# Editing a minibinder against a NUDIX hydrolase

The target is a NUDIX hydrolase from the Terrabacteria group.

Target sequence: MTNTADELTEQTVASRQLFNGRLLGLRIDTVRLPEGMEVTREIVEHPGAAAVVPLTDDGQVLLVRQWRHPIGAPSLEIPAGTLDGSESPEACAERELCEEIGFFPGSLHRLGAVYVSPGYSDEIIHLYVASKLQPAKRQPDLDENLQTVRMTLEDAVAACADGRLSDAKTITALLLTWQRQRYPAVDRSEHDARAPA

Starting binder: MRRRLSFDELVDEIEEAFEEFMERKGLGEEDLEEAAEEFLEEIKDDAELLRAFVRFLAAKGISPEAIWRAYELYREVYRRERRR

Structure prediction before any mutation:
């Protein structure tokens, strides 16, 4: 019998890296289950991302439509991008907002974070909502292929339910933004225990 | 050993520093864009301070030109700090 504090823990016995790309890594871990059996886990490694809901003063959200090659289709999404080295998720959200739609936030509030698919990937996306948007000159990005789309927050929430939106981080962040507007005194980030510094 | 400021606290600190700067330079509210340009020289070597100043300018709605200028400098300094 092991004396672990968490009966769900799987202990890594071995790791084998299969691929290291510009964005993703792929590894196979051999793990020992709590009852002692050894199995393999296929793991996609990702550096993480930040995403931001841009709210205008008149109640619109700004979305981007872009080609998503893995699904072979355009996708309507909130601005987002991969974390860059030592960049904080908040700084990443600001940067992506500026680069993709040309606005800078006067206010940026953390909505939370989500694991994209924890059954096989460690990708985490930090979610923000931005307000007090100020115009800034957009920096050209020669490899960006996207269009800006505007709709009211109410319409965007309806689109989460009727299939016009299918991107998980976008749906999650829009619904959290909507909830926050209805219940501003009950913010999940304020009630959670914080990690030690 | 000093306590680390949260980013929001840093934005408050940069606002106070900017207001003090304006007072010492004899600049008023009608000079905000000019004052912002001059203040950048005070903080030009610290990417985190520059980012806080950009947020402050955006929160106050101080001119899109000043916001963009501060952001360009922030990105330049940020890239230099990563290479060092």

All structures and binding effects here are computed, not measured.

## 1. Phe7His + Arg51Tyr

Problem: Binder Phe7 grazes target Glu90 and Glu94, while Arg51 forms salt bridges with both and rests against Ala91. Is this binder improved by Phe7His + Arg51Tyr?

Solution: It appears not; predicted binding worsens sharply, and no reliable pose emerges. Tyrosine cannot replace arginine's positive charge, a likely cause, though His7 may contribute.

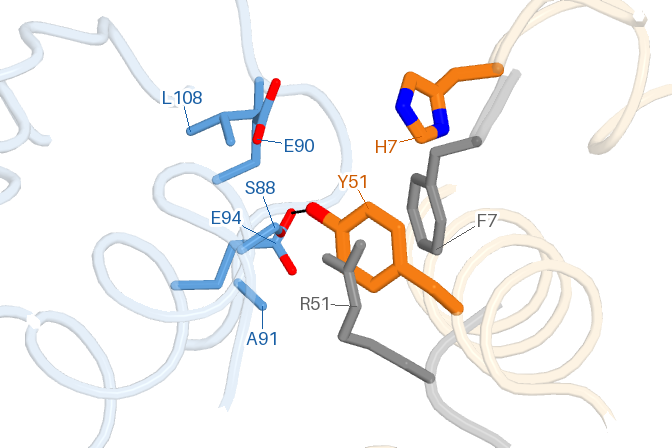
Arg51Tyr and Phe7His near target Glu90, Ala91 and Glu94, with old side chains gray, new ones orange and target residues blue. Throughout, dashed lines are the polar contacts of just the one model drawn; the text follows the consensus of the predictions, so the two can differ.

## 2. Trp68Tyr + Tyr78Trp + Arg82Lys

Problem: Binder Trp68 lies against target Ala136 and Lys137. Tyr78 touches target Glu87 and hydrogen-bonds to the Asp84 backbone, while Arg82 pairs with Asp84's charge. Does Trp68Tyr + Tyr78Trp + Arg82Lys tend to improve or spoil binding?

Solution: Neither, by prediction. Tyr68 adds target Arg138, Trp78 trades the hydrogen bond for packing on Asp84, and Lys82 keeps the salt bridge. These conservative swaps seem to preserve the fit, so the starting design stays.

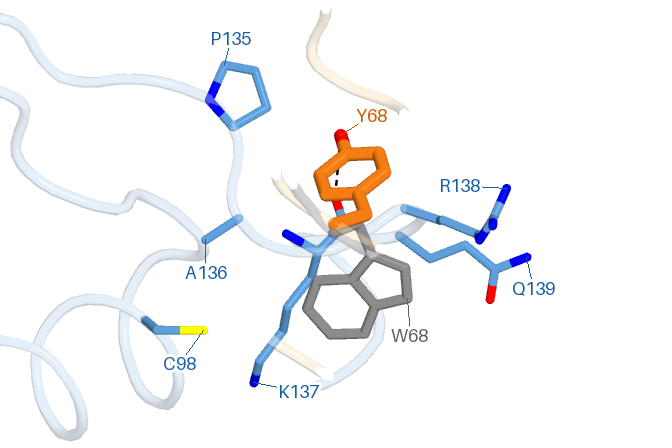
Trp68Tyr beside target Pro135, Ala136, Lys137 and Arg138.

## 3. Arg55Ile + Glu65Lys

Problem: Binder Arg55 bridges to target Glu90 and Glu94 and touches Gly106 and Leu108. Binder Glu65 brushes target Lys137. Is binding diminished in the Arg55Ile + Glu65Lys mutant?

Solution: Yes, predicted binding is greatly diminished, with no dependable placement. Both edits plausibly hurt: one removes a positive charge from an acidic patch, and the other adds one near a lysine.

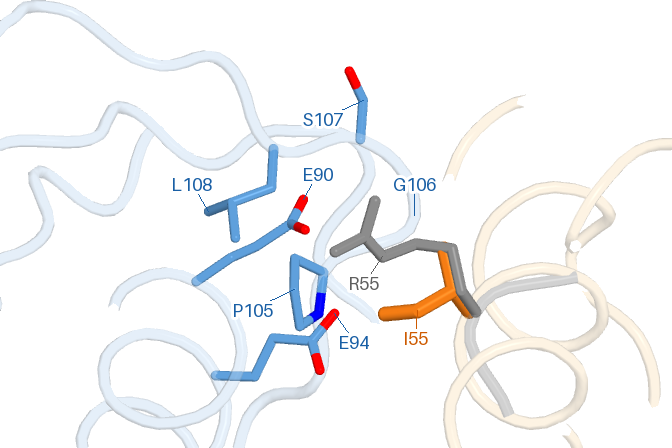
Arg55Ile, overlaid on the earlier pose, near target Glu90, Glu94 and Gly106.

## 4. Gly61Tyr + Arg75Trp

Problem: Gly61, in a binder loop, skims target Gln134, and binder Arg75 sits near the like-charged target Arg95. Might Gly61Tyr + Arg75Trp be expected to bind more poorly?

Solution: Yes, far poorer binding is expected, and the pose is uncertain. Any relief from repulsion may be outweighed by bulky rings or by losing a glycine that helps the loop turn.

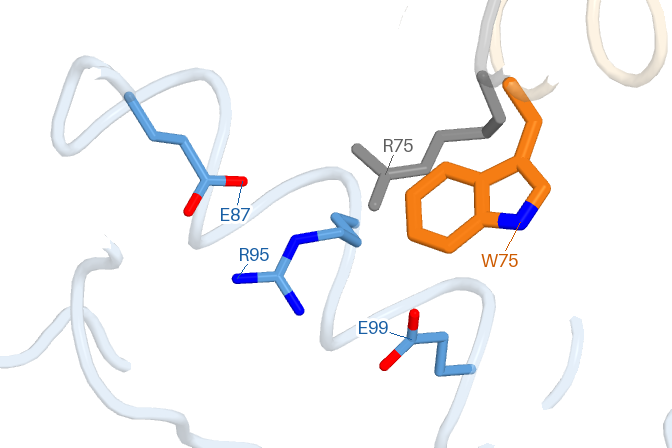
Arg75Trp near target Glu87, Arg95 and Glu99.

## 5. Arg55Phe + Arg82Gln

Problem: Binder Arg55 pairs with target Glu90 and Glu94, and Arg82 with target Asp84. Does Arg55Phe + Arg82Gln weaken or strengthen the grip?

Solution: It greatly weakens the predicted grip, leaving no convincing complex. Neutral side chains cannot form salt bridges, so the binder probably loses anchors at two separate acidic sites.

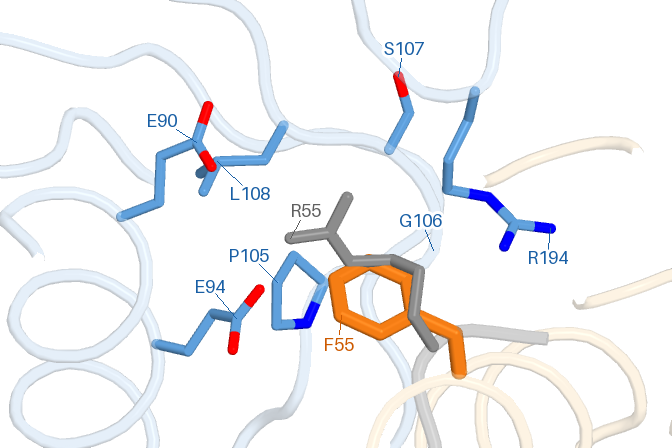
Arg55Phe near target Glu90, Glu94, Gly106 and Leu108.

## 6. Val54Leu + Leu57Met + Tyr78Trp

Problem: On the binder's third helix, Val54 only just reaches target Phe104, and Leu57 makes no lasting contact. Tyr78, on the fourth, meets target Asp84 and Glu87. Is the binder improved by Val54Leu + Leu57Met + Tyr78Trp?

Solution: It appears so, by a large predicted margin, and this becomes the best design so far. Leu54 settles against target Phe104, which gains binder Ala58 as a contact and loses Ile67. Met57 stays off the target, and Trp78 lies against Asp84 and Glu87. Leucine's longer hydrophobic reach is a plausible explanation, but no mutant isolates it.

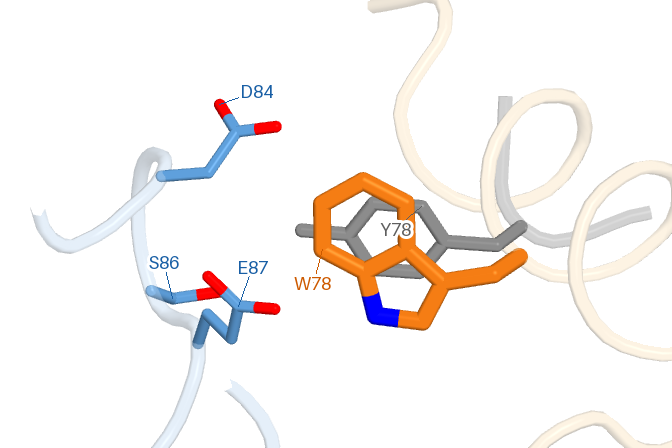
Tyr78Trp beside target Asp84, Ser86 and Glu87.

## 7. Arg51Tyr + Tyr71Glu

Problem: Binder Arg51 now touches target Ala91 and bridges to Glu94, while Tyr71 covers target Cys98 and Phe104. Does Arg51Tyr + Tyr71Glu tend to improve or spoil binding?

Solution: It is predicted to spoil it badly, with no trustworthy pose. Besides removing a salt bridge, the pair would put a carboxylate against a nonpolar surface, where shedding water is costly.

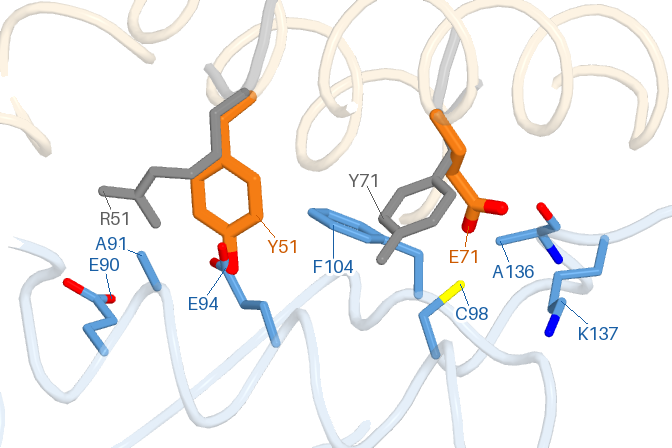
Arg51Tyr and Tyr71Glu, overlaid on the earlier pose, near target Glu94, Cys98 and Phe104.

## 8. Arg55Gly + Ala58Ser

Problem: Binder Arg55 contacts target Glu90, Glu94 and Gly106, while Ala58 nestles against target Phe104 and Gln134. Is binding diminished by Arg55Gly + Ala58Ser?

Solution: Yes, severely in the model, which cannot place the binder with confidence. Glycine gives up the salt bridges and may loosen the helix, while serine may be too polar beside Phe104.

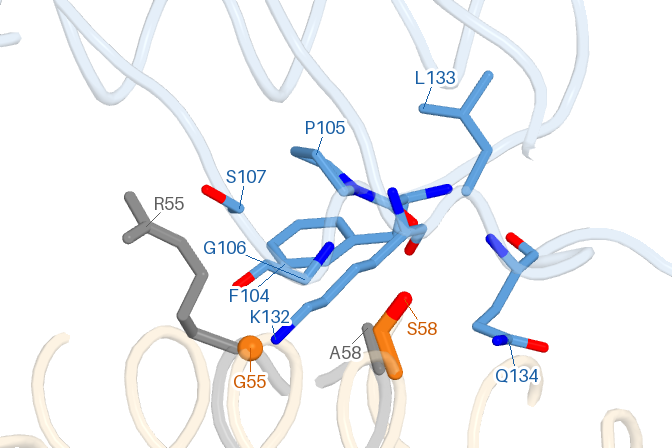
Ala58Ser and Arg55Gly, overlaid on the earlier pose, near target Phe104, Gly106 and Gln134.

## 9. Asp31Gly + Trp68Tyr

Problem: Asp31, in a binder loop, has no persistent target contact. Binder Trp68 rests on target Ala136, Lys137 and Arg138. Might Asp31Gly + Trp68Tyr bind more poorly?

Solution: No; it is predicted to bind better, and both edits are kept. Tyr68 adds target Pro135, which binder Pro64 releases, and binder Glu65 gains a salt bridge to target Arg138. The smaller ring may suit this loop, but it was also in the neutral mutant 2, and Gly31 could act indirectly.

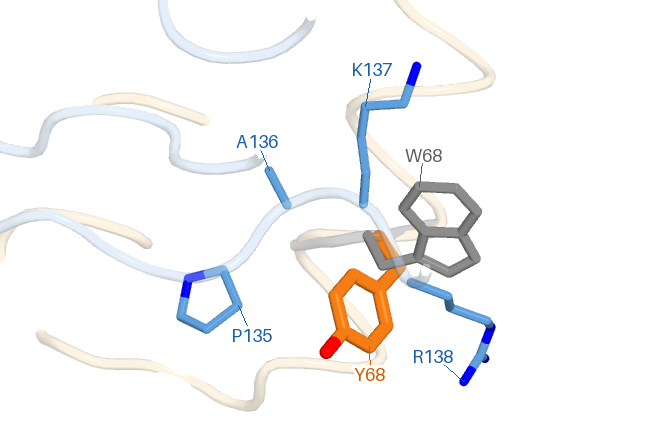
Trp68Tyr against target Pro135, Ala136, Lys137 and Arg138.

## 10. Arg51His + Ile67Glu

Problem: Binder Arg51 meets target Ala91 and Glu94, and Ile67 leans on target Gln134 and Ala136. Does Arg51His + Ile67Glu weaken or strengthen the grip?

Solution: The modelled grip weakens drastically, and no clear pose remains. Histidine, short and mostly neutral, is probably a poor partner for Glu94, while Glu67 brings charge into a packed position.

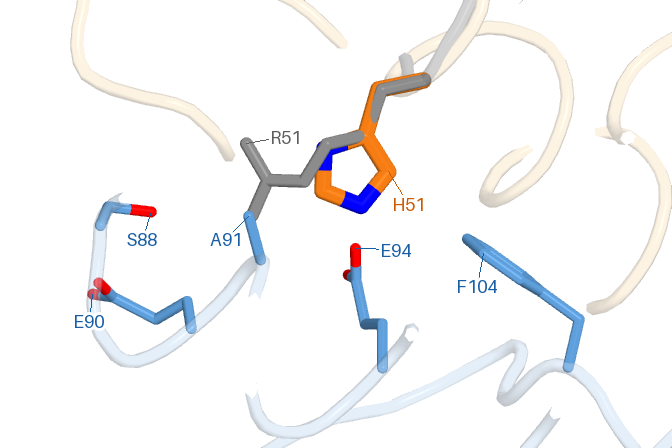
Arg51His, overlaid on the earlier pose, near target Glu90, Ala91 and Glu94.

## 11. Leu54Lys + Arg55Met

Problem: Binder Leu54 presses on target Phe104, while Arg55 bridges to target Glu94 and touches Gly106. Is the binder improved by Leu54Lys + Arg55Met?

Solution: It appears not; computed binding falls steeply, with no credible pose. Net charge is preserved, but its placement likely matters: the charge now faces an aromatic ring, and the hydrophobic chain faces acids.

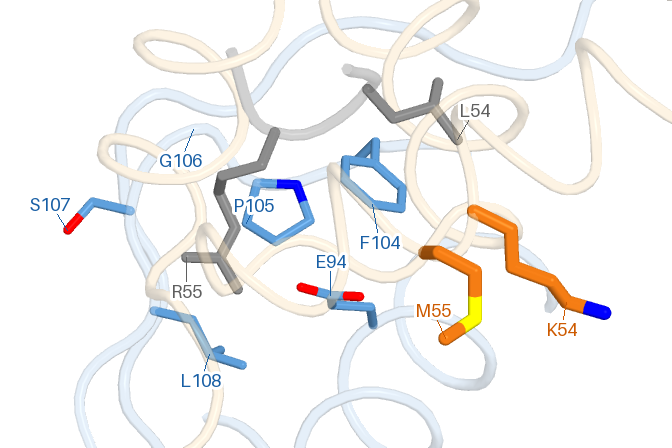
Arg55Met and Leu54Lys, overlaid on the earlier pose, near target Glu94, Phe104 and Gly106.

## 12. Val77Ala + Arg82Lys

Problem: Binder Val77 makes no consistent target contact, and Arg82 pairs with target Asp84. Does Val77Ala + Arg82Lys tend to improve or spoil binding?

Solution: It is predicted to improve it, and both edits carry forward. Lys82 keeps the salt bridge, and Ala77 stays off the target. Binder Tyr71 gains a hydrogen bond to target Glu99, while Ala58 leaves target Phe104. The edited residues' own contacts do not explain the gain, though alanine may favor the helix.

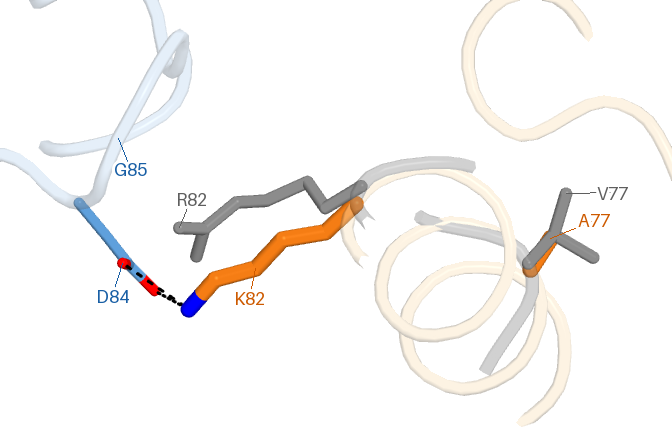
Arg82Lys and Val77Ala, shown with target Asp84 and Gly85.

## 13. Arg55Met + Tyr71Met + Arg75Leu

Problem: Binder Arg55 bridges to target Glu90 and Glu94. Tyr71 spans target Cys98, Phe104, Ala136 and Lys137 and hydrogen-bonds to Glu99, while Arg75 touches target Arg95. Is binding diminished by Arg55Met + Tyr71Met + Arg75Leu?

Solution: Yes, heavily, by prediction. Met55 shifts to target Phe104, Met71 retains only Cys98 and Phe104, and Leu75 still touches Arg95. The lost salt bridges and tyrosine contacts probably outweigh both the reduced repulsion and binder Trp78's new contacts with target Glu87 and Arg95.

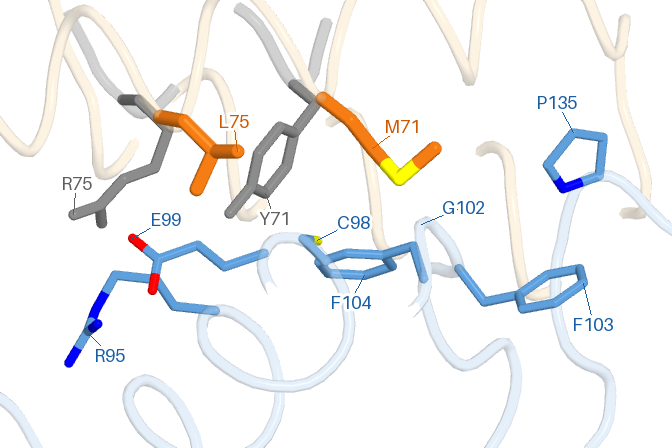
Tyr71Met and Arg75Leu near target Arg95, Cys98, Glu99 and Phe104.

## 14. Ala58Ile + Glu65Ala

Problem: Binder Ala58 touches target Gln134, and Glu65 pairs with target Arg138. Might Ala58Ile + Glu65Ala bind more poorly?

Solution: Yes, much poorer binding is expected. Ile58 adds target Phe104, Pro105 and Gly106, but Ala65 merely grazes Arg138. Binder Ala59 loses target Gly106, and Arg75 swaps target Arg95 for a salt bridge with Asp141. Isoleucine may wedge the binder out of position, compounding the lost Arg138 pairing.

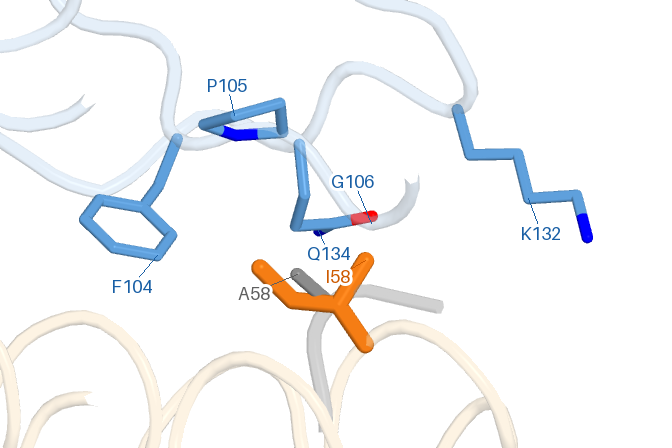
Ala58Ile near target Phe104, Pro105, Gly106 and Gln134.

## 15. Arg51Lys + Ala58Leu

Problem: Binder Arg51 bridges to target Glu90 and Glu94 and touches Ala91, while Ala58 meets target Gln134. Does Arg51Lys + Ala58Leu weaken or strengthen the grip?

Solution: It sharply weakens the predicted grip, and the pose becomes unreliable. Lysine keeps the charge but may not span two glutamates as arginine does, or leucine may simply crowd the interface.

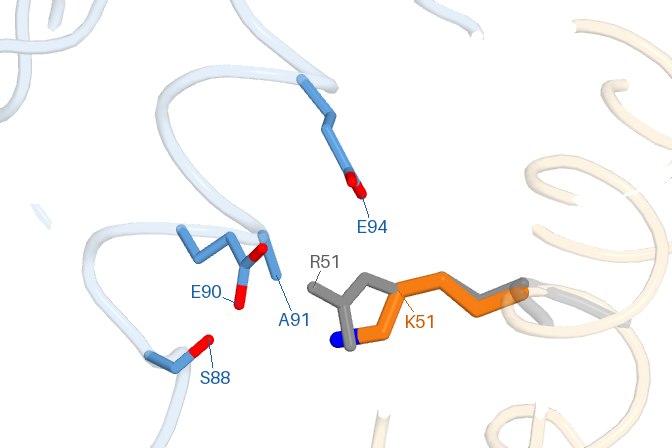
Arg51Lys, overlaid on the earlier pose, near target Glu90, Ala91 and Glu94.

## What this target wants

The best design overall is mutant 12, carrying Asp31Gly + Val54Leu + Leu57Met + Trp68Tyr + Val77Ala + Tyr78Trp + Arg82Lys. It has a confidently modelled interface and is predicted to bind far better than the start.

Final binder: MRRRLSFDELVDEIEEAFEEFMERKGLGEEGLEEAAEEFLEEIKDDAELLRAFLRFMAAKGISPEAIYRAYELYREAWRREKRR

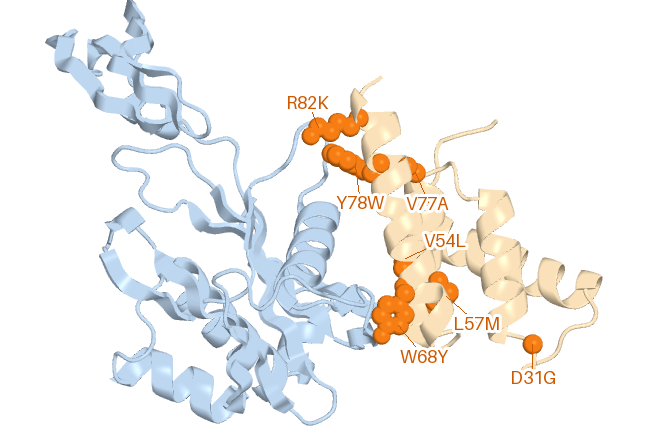
The final complex, with the target pale blue, the binder pale orange and side chains that differ from the start as orange spheres.

On the binder's third helix, the predictions favor arginines at 51 and 55, facing target Glu90 and Glu94. Every mutant replacing either fares far worse, though always alongside other edits. They also favor hydrophobic Leu54 against target Phe104, and small alanines at 58 and 59 against Gln134 and Gly106.

On the fourth helix, they favor acidic Glu65 opposite target Arg138, nonpolar Ile67 against Gln134 and Ala136, and Tyr68 along the loop from Pro135 to Arg138. Binder Tyr71 supplies a ring for target Cys98 and Phe104 and a hydroxyl for Glu99. An aromatic at 78 and a positive charge at 82 suit the target's Asp84 loop.

The predictions argue against removing salt bridges, putting charge at binder positions 54, 67 or 71, and adding bulk at 58 or 61, although each lesson rests on combined edits.